Engineer: A cysteine in a loop, followed by arginine and serine, marks this site on the phosphatase-like domain of a beta-lactamase hydrolase-like protein from Alphaproteobacteria.

The target is: MTDFRRVTDDLSVSPQIRVEDVEEAARQGFRTIINNRPDGETPDQPPSREIEAAAQAAGLAYFHIPVTGGPTPQQVETTGKVLADAARPVLAFCRSGTRSIVTWSLCQAASGARPRDELVELGRQAGYDLSGVLGG

The starting nanobody is: QVQLQESGGGLVQAGGSLRLSCAASGRTFDIFIVAWFRQTPGKEREFVAAITTRLGLTLYADSVKGRLTISRGNAKNTVSLQMNVLKPDDTAVYYCAARTMRGDVISDYWGQGTQVTVSS

Computed backbone of the complex, before any changes:
């Protein structure tokens, strides 16, 4: 069973997906997958390359932007460029979805697209506490 | 693992300025955001401002925009809050907070607070 958590019309986040979940993402209408999880965090983790192959077979764009902790300026910049240019809606994942939604929220704050209070509420509705990430 | 110490509080006339400082020690590498909160007796802590340590992205509560500025301090592992055009309503204990993130694990640390009193 998939656990795709809607944040906005254009973005959902998820805990680690399996290779077979990629077809379900395509069926639900996702056009792009962002993987924010470094390879090799746990022994049972699907490698990025296997999820990429499944995404290509299903006609989805795929980006591997690994984040190990608090996102770096380069990771936020890269993610912002992908979000601006990629086909929507986007599914982003890491181990729990936390790094994915944190990185996205920093992109939104950096561009001024959404104010802090809105980002915190969107996070809450998706099951994440961004108040601490965004100072609250 | 992280200790925070605020300084720079005190008594100031309305319209005046103060500069608060927050010094972090311990395992500071994992800190990715530092924030200021304030609290008056009988009220909940209120977010004031935040800065991301690597990006330098700043966020402000609407009530303080244009008057307060958060920045990296001159000293290593410090963050400053420049407070201008102070109003009696800015009277509060100001707390520094730091958030660390390792993988998906987030932890919060708080300082002891520094009093700011703005007289009319």
């Amino acid at each position: 069973m998939t656990d795709f958590r809607r944040v906005t019309d254009d973005l959902s986040v998820s805990p680690q997906i399996r290779v077979e979940d990629v077809e379900e993402a395509a069926r639900q209408g996702f056009r792009t997958i962002i993987n924010n999880r470094p390879d090799g965090e746990t022994p049972d983790q699907p490698p990025s390359r296997e999820i990429e192959a499944a995404a290509q077979a299903a006609g989805l764009a795929y980006f591997h932007i690994p984040v190990t902790g608090g996102p770096t300026p380069q990771q936020v910049e890269t993610t912002g460029k992908v979000l601006a240019d990629a086909a929507r809606p986007v599914l982003a994942f890491c181990r729990s979805g936390t790094r994915s939604i944190v990185t996205w929220s920093l992109c939104q704050a950096a561009s001024g697209a959404r104010p802090r209070d809105e980002l915190v509420e969107l996070g809450r509705q998706a099951g994440y506490d961004l108040s601490g990430v965004l100072g609250g | 693992q992280v200790q925070l110490q605020e300084s720079g509080g005190g008594l100031v006339q309305a319209g005046g300025s103060l500069r608060l400082s927050c010094a972090a020690s311990g395992r500071t590498f994992d800190i990715f955001i530092v924030a200021w909160f304030r609290q008056t007796p009988g009220k909940e802590r209120e977010f004031v401002a935040a800065i991301t340590t690597r990006l330098g992205l700043t966020l402000y509560a609407d009530s303080v925009k244009g008057r307060l500025t958060i920045s990296r301090g001159n000293a290593k592992n410090t963050v400053s809050l420049q407070m201008n055009v102070l109003k009696p309503d800015d009277t509060a204990v100001y707390y520094c907070a730091a958030r660390t993130m390792r993988g998906d694990v987030i932890s919060d640390y708080w300082g002891q607070g520094t009093q700011v009193t703005v007289s009319s």

Analyst: Every structure and binding verdict here comes from computation, not experiment. Numbering runs sequentially along each chain.

Engineer: Can mutating the binder's Leu55 to Ile and Leu57 to Phe, both in CDR2, be regarded as beneficial?

Analyst: No, the pair is predicted to be detrimental. Leu55 rests against the target's Pro73, Val76 and Leu106, and Ile loses Leu106. Phe57 meets the same target residues as Leu did, Ala109 and Ala110. Either mutation could be responsible.

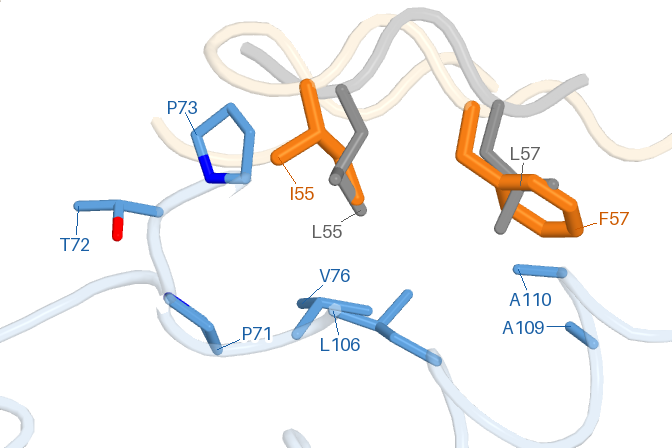
Leu55 to Ile and Leu57 to Phe near the target's Pro73, Leu106 and Ala110, with old side chains gray, new ones orange and target residues blue. Here and below, any dashes link polar atoms that lie close in one sampled model; the text counts only contacts that most of the models share.

Engineer: With Asp104 to His in CDR3, would the binder hold on more firmly?

Analyst: No, far less firmly, the predictions say. Asp104 hydrogen bonds to the side chain and backbone of the target's Ser96 and forms a salt bridge with its Arg99. His lacks that negative charge, and the variant has no reliable placement.

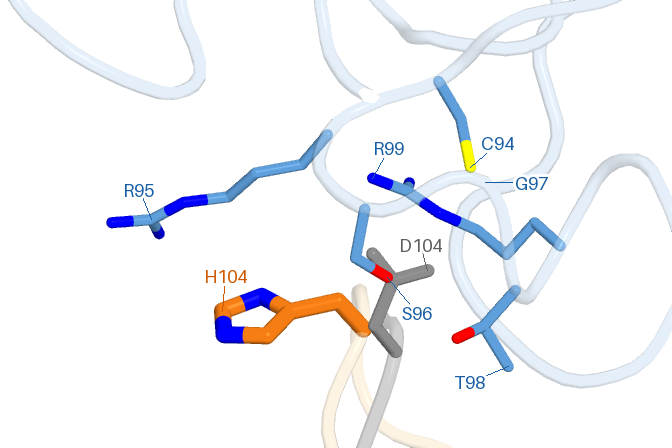
Asp104 to His beside the target's Ser96 and Arg99.

Engineer: Is the effect of Asp104 to Gln positive, negative or null?

Analyst: Strongly negative for predicted affinity, again with no trustworthy pose. Gln can hydrogen bond but is longer and neutral, so polarity alone seems insufficient.

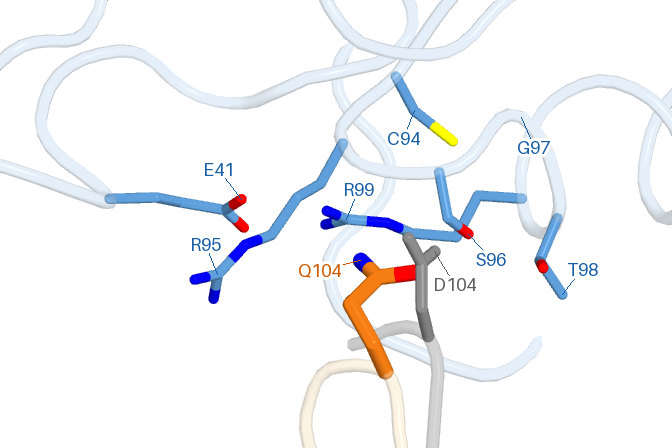
Asp104 to Gln, laid onto the earlier pose, near the target's Ser96 and Arg99.

Engineer: If we introduce Met101 to Arg in CDR3, should we expect improvement?

Analyst: No, expect a steep decline. Met101 nestles among the target's Gly69, Gly70, Thr98, Arg99 and Val102. The variant cannot be placed with confidence, perhaps because it puts a positive charge in a snug spot beside a target arginine.

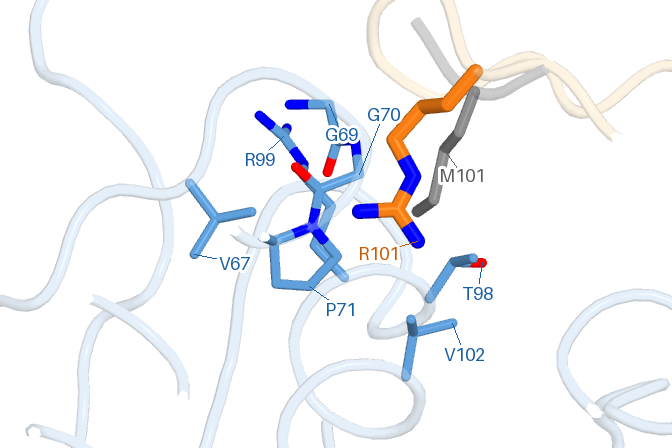
Met101 to Arg, laid onto the earlier pose, among the target's Gly69, Arg99 and Val102.

Engineer: Does Thr52 to Val in CDR2 count as beneficial?

Analyst: Yes, the predicted benefit is large, and this variant becomes the current lead. Thr only grazes the target's Leu106, whereas Val sits against it. Swapping a hydroxyl for a methyl probably suits that greasy neighbour.

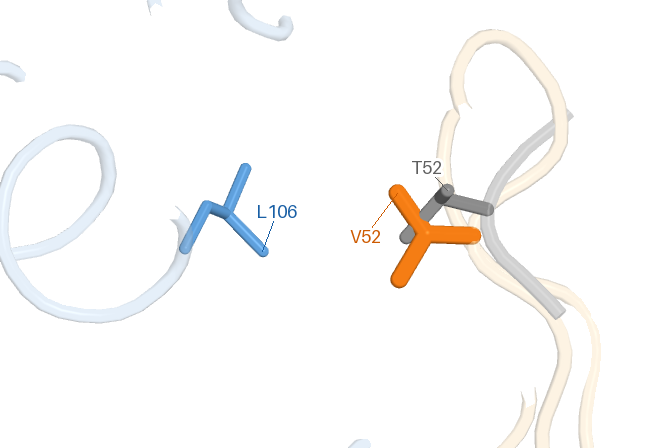
Thr52 to Val next to the target's Leu106.

Engineer: Would Leu55 to Val, with Ala98 to Gly in CDR3, give a firmer hold?

Analyst: No, a much weaker one is predicted. The shorter Val keeps the target's Pro73 but loses Val76 and Leu106. Binder position 98 has no lasting target contact either way, though Gly might loosen the loop. The two effects cannot be separated.

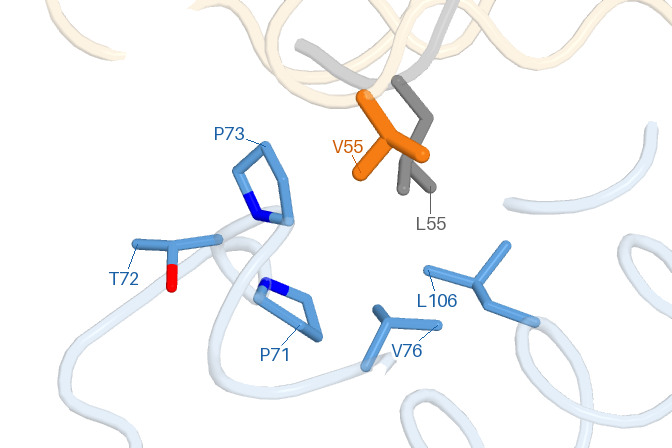
Leu55 to Val near the target's Pro73, Val76 and Leu106.

Engineer: What is the effect of Phe32 to Tyr in CDR1, together with Asp108 to Thr in CDR3?

Analyst: Positive for predicted affinity, and both join the current lead. Phe32 touches the target's Gly70 and Val102. Tyr touches Gly70, Pro71 and Leu106 and hydrogen bonds to the Pro71 backbone, while position 108 makes no consistent contact before or after. Elsewhere, the binder's Arg54 gains contacts, its Met101 and Ile106 lose some, and its Asp62 nears the target's like-charged Asp117. The new bond is a plausible cause, but neither mutation is isolated.

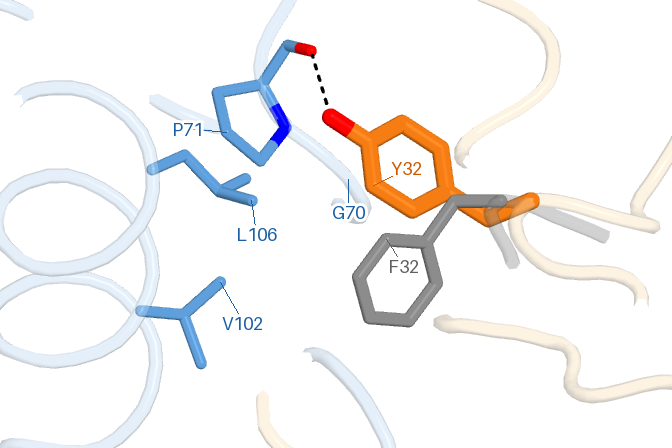
Phe32 to Tyr among the target's Gly70, Pro71, Val102 and Leu106.

Engineer: Should we expect Asp104 to Tyr to improve the binder?

Analyst: No, expect a severe decline, with no dependable pose. A bulky neutral ring is presumably a poor substitute for the small carboxylate linking the target's Ser96 and Arg99.

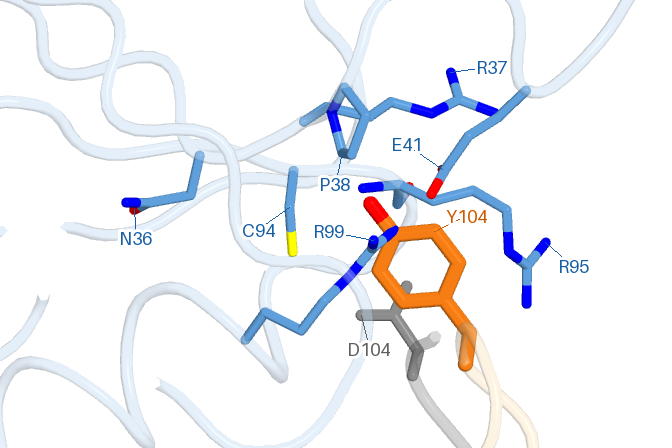
Asp104 to Tyr, laid onto the earlier pose, near the target's Cys94, Arg95 and Arg99.

Engineer: Can Ile33 to Val in CDR1 be considered beneficial?

Analyst: Yes, it is predicted to help, and it enters the current lead. Both side chains lie against the target's Val133, so the contacts do not explain the gain.

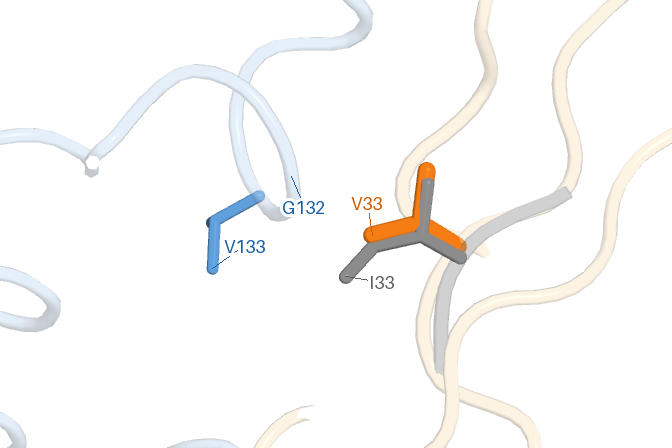
Ile33 to Val beside the target's Gly132 and Val133.

Engineer: Would Arg54 to Phe in CDR2 tighten the grip?

Analyst: No, the modelled grip is weaker. Arg54 hydrogen bonds to the backbone of the target's Gly70 and leans on Thr72. Phe trades both for contact with Pro73, which apparently does not repay the lost bond.

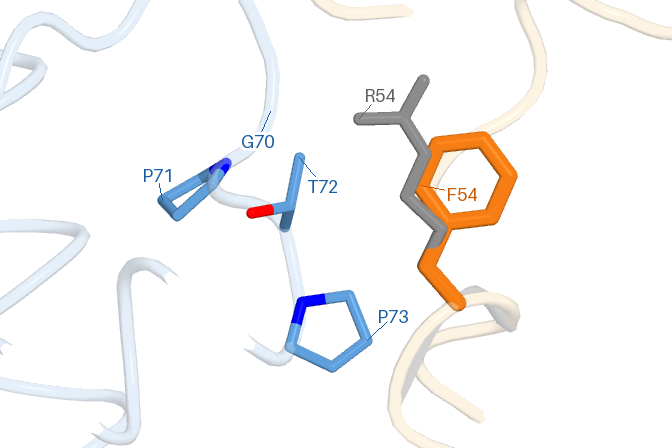
Arg54 to Phe near the target's Gly70, Thr72 and Pro73.

Engineer: Is Arg54 to Met with Leu55 to Glu positive, negative or null?

Analyst: Strongly negative in the predictions. Met loses the bond to the target's Gly70 and merely brushes Pro73. Glu keeps Pro73 but gives up Val76 and Leu106, and a charge probably suits that nonpolar patch badly. The binder's Tyr32 also loses Pro71 and Leu106, despite contacts gained elsewhere. Neither mutation can be singled out.

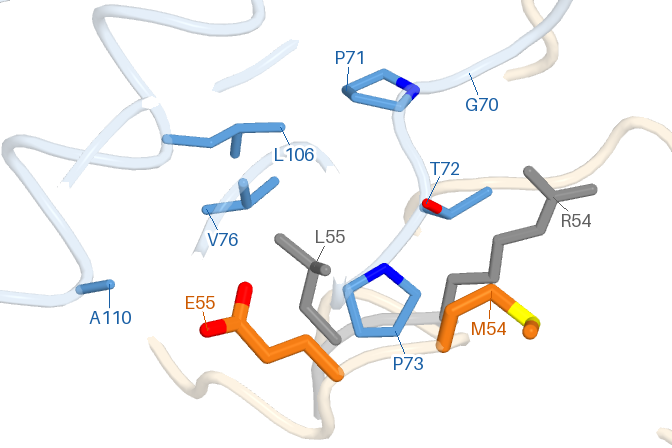
Arg54 to Met and Leu55 to Glu near the target's Gly70, Pro73, Val76 and Leu106.

Engineer: If we introduce Leu55 to Ile alone, should we expect improvement?

Analyst: No, expect no meaningful change, so Leu stays. Ile holds the target's Pro73 and Leu106 while dropping Val76. That casts suspicion on Phe57 in the earlier pair, although the surrounding design has since changed.

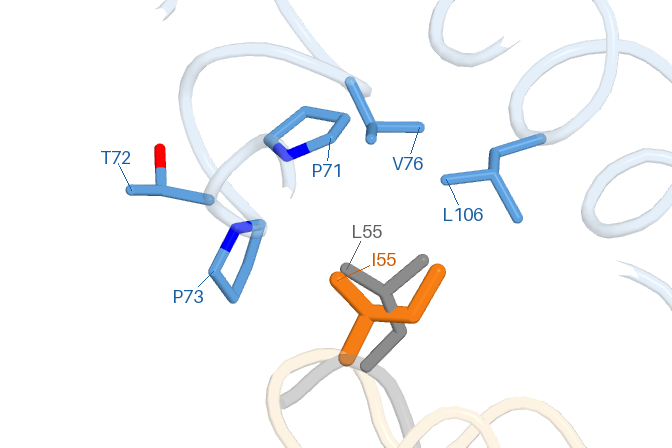
Leu55 to Ile beside the target's Pro73, Val76 and Leu106.

Engineer: Is Tyr32 to Gln beneficial?

Analyst: No, it is predicted to be highly detrimental. Gln retains the target's Gly70 but loses Leu106 and Pro71, hydrogen bond included. New contacts from the binder's Ala50, Val52 and Leu57 do not appear to make up for the ring.

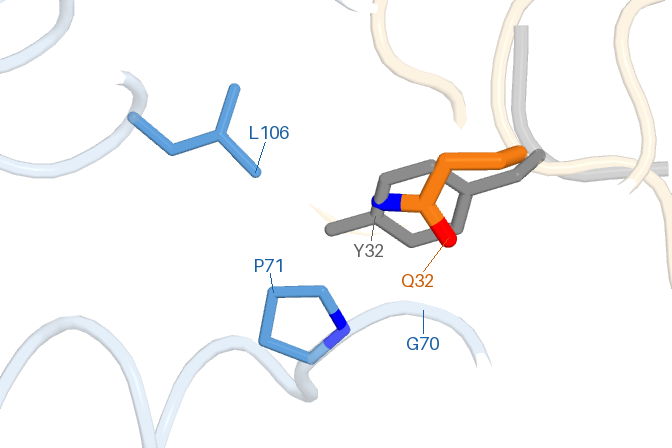
Tyr32 to Gln near the target's Gly70, Pro71 and Leu106.

Engineer: With Val33 to Ala, would the binder hold more firmly?

Analyst: No, less firmly, as modelled. Val sits against the target's Val133, while Ala only skims it and Gly132, although the binder's Tyr32 now reaches Val133. With Ile also behind Val, an intermediate size seems to fit best.

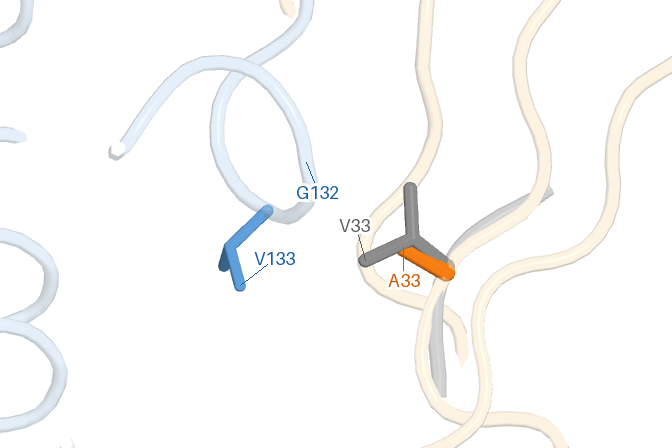
Val33 to Ala by the target's Gly132 and Val133.

Engineer: What effect does Tyr32 to Arg with Asp104 to Gly have?

Analyst: A large negative one on computed affinity. No credible pose emerges, so new contacts are unknown. The pair removes the side chains that bond to the target's Pro71, Ser96 and Arg99, and either loss might be enough.

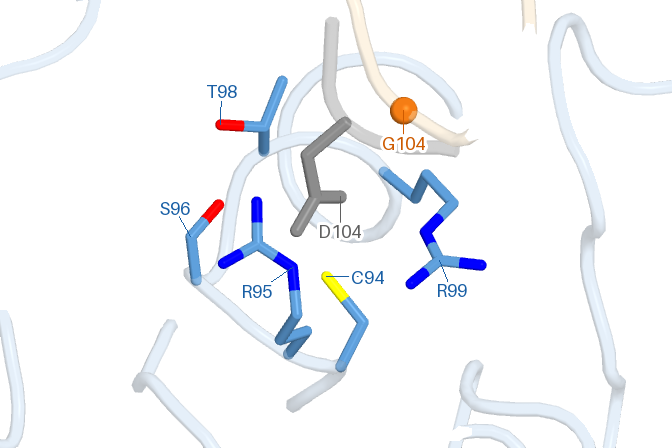
Asp104 to Gly, laid onto the earlier pose, near the target's Ser96 and Arg99.

Engineer: Should we expect improvement from Tyr32 to Arg by itself?

Analyst: No, expect a sharp decline. Arg finds a hydrogen bond to the backbone of the target's Gly69 but gives up Gly70, Pro71 and Leu106. As with Gln, a flexible polar chain seems unable to replace the aromatic surface.

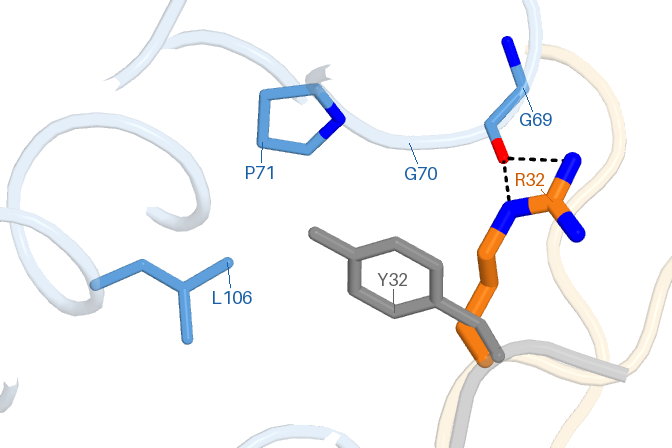
Tyr32 to Arg among the target's Gly69, Gly70, Pro71 and Leu106.

Engineer: Can Arg102 to Ser in CDR3 be regarded as beneficial?

Analyst: No, it is predicted to be inconsequential, and Arg stays. Both residues only graze the target's Thr68 and Gly69, so there is probably little to lose.

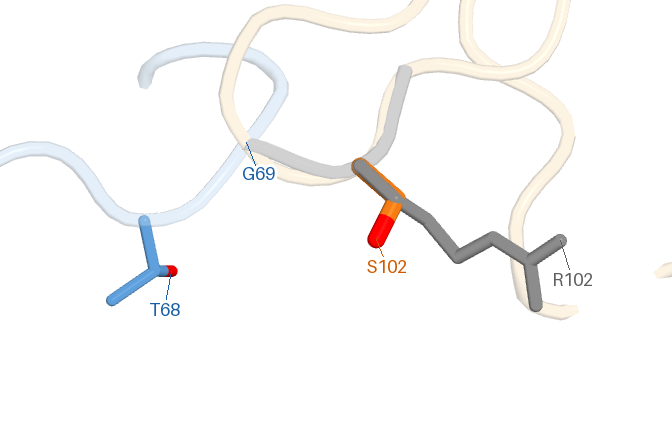
Arg102 to Ser near the target's Thr68 and Gly69.

Engineer: Which design comes out best overall?

Analyst: The one carrying Thr52 to Val, Phe32 to Tyr, Asp108 to Thr and Ile33 to Val. Its predicted binding is far better than the start's, and its interface is modelled with confidence.

Its sequence is: QVQLQESGGGLVQAGGSLRLSCAASGRTFDIYVVAWFRQTPGKEREFVAAIVTRLGLTLYADSVKGRLTISRGNAKNTVSLQMNVLKPDDTAVYYCAARTMRGDVISTYWGQGTQVTVSS

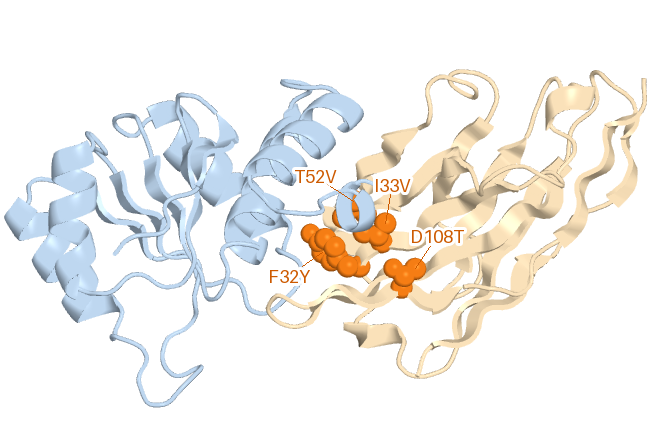
The whole final complex, with the target pale blue, the binder pale orange and side chains that differ from the start as orange spheres.

Engineer: What does this target want from a binder?

Analyst: In CDR3, the predictions favor a short acid, Asp104, against the target's Ser96 and Arg99, and an uncharged Met101 between its glycine loop and Val102. They favor binder Tyr32 and Arg54 for bonding to the target backbone at Pro71 and Gly70, with Tyr's ring also covering Leu106.

For the nonpolar surfaces, they favor Leu or Ile at binder position 55, by the target's Pro73 and Leu106, and Val at 33, against its Val133. Val also beats Thr at 52, though its contact with Leu106 does not persist in the final model. The binder's Gly103, Phe37, Phe47, Leu59 and Arg99 make contacts too, but remain untested.

On the binder, the predictions argue against replacing Asp104, putting Arg at 101, losing the ring at 32 or the hydrogen bond at 54, and shrinking 33 to Ala. Val or Glu at 55 and Phe at 57 are also suspect, though each appears only alongside another mutation.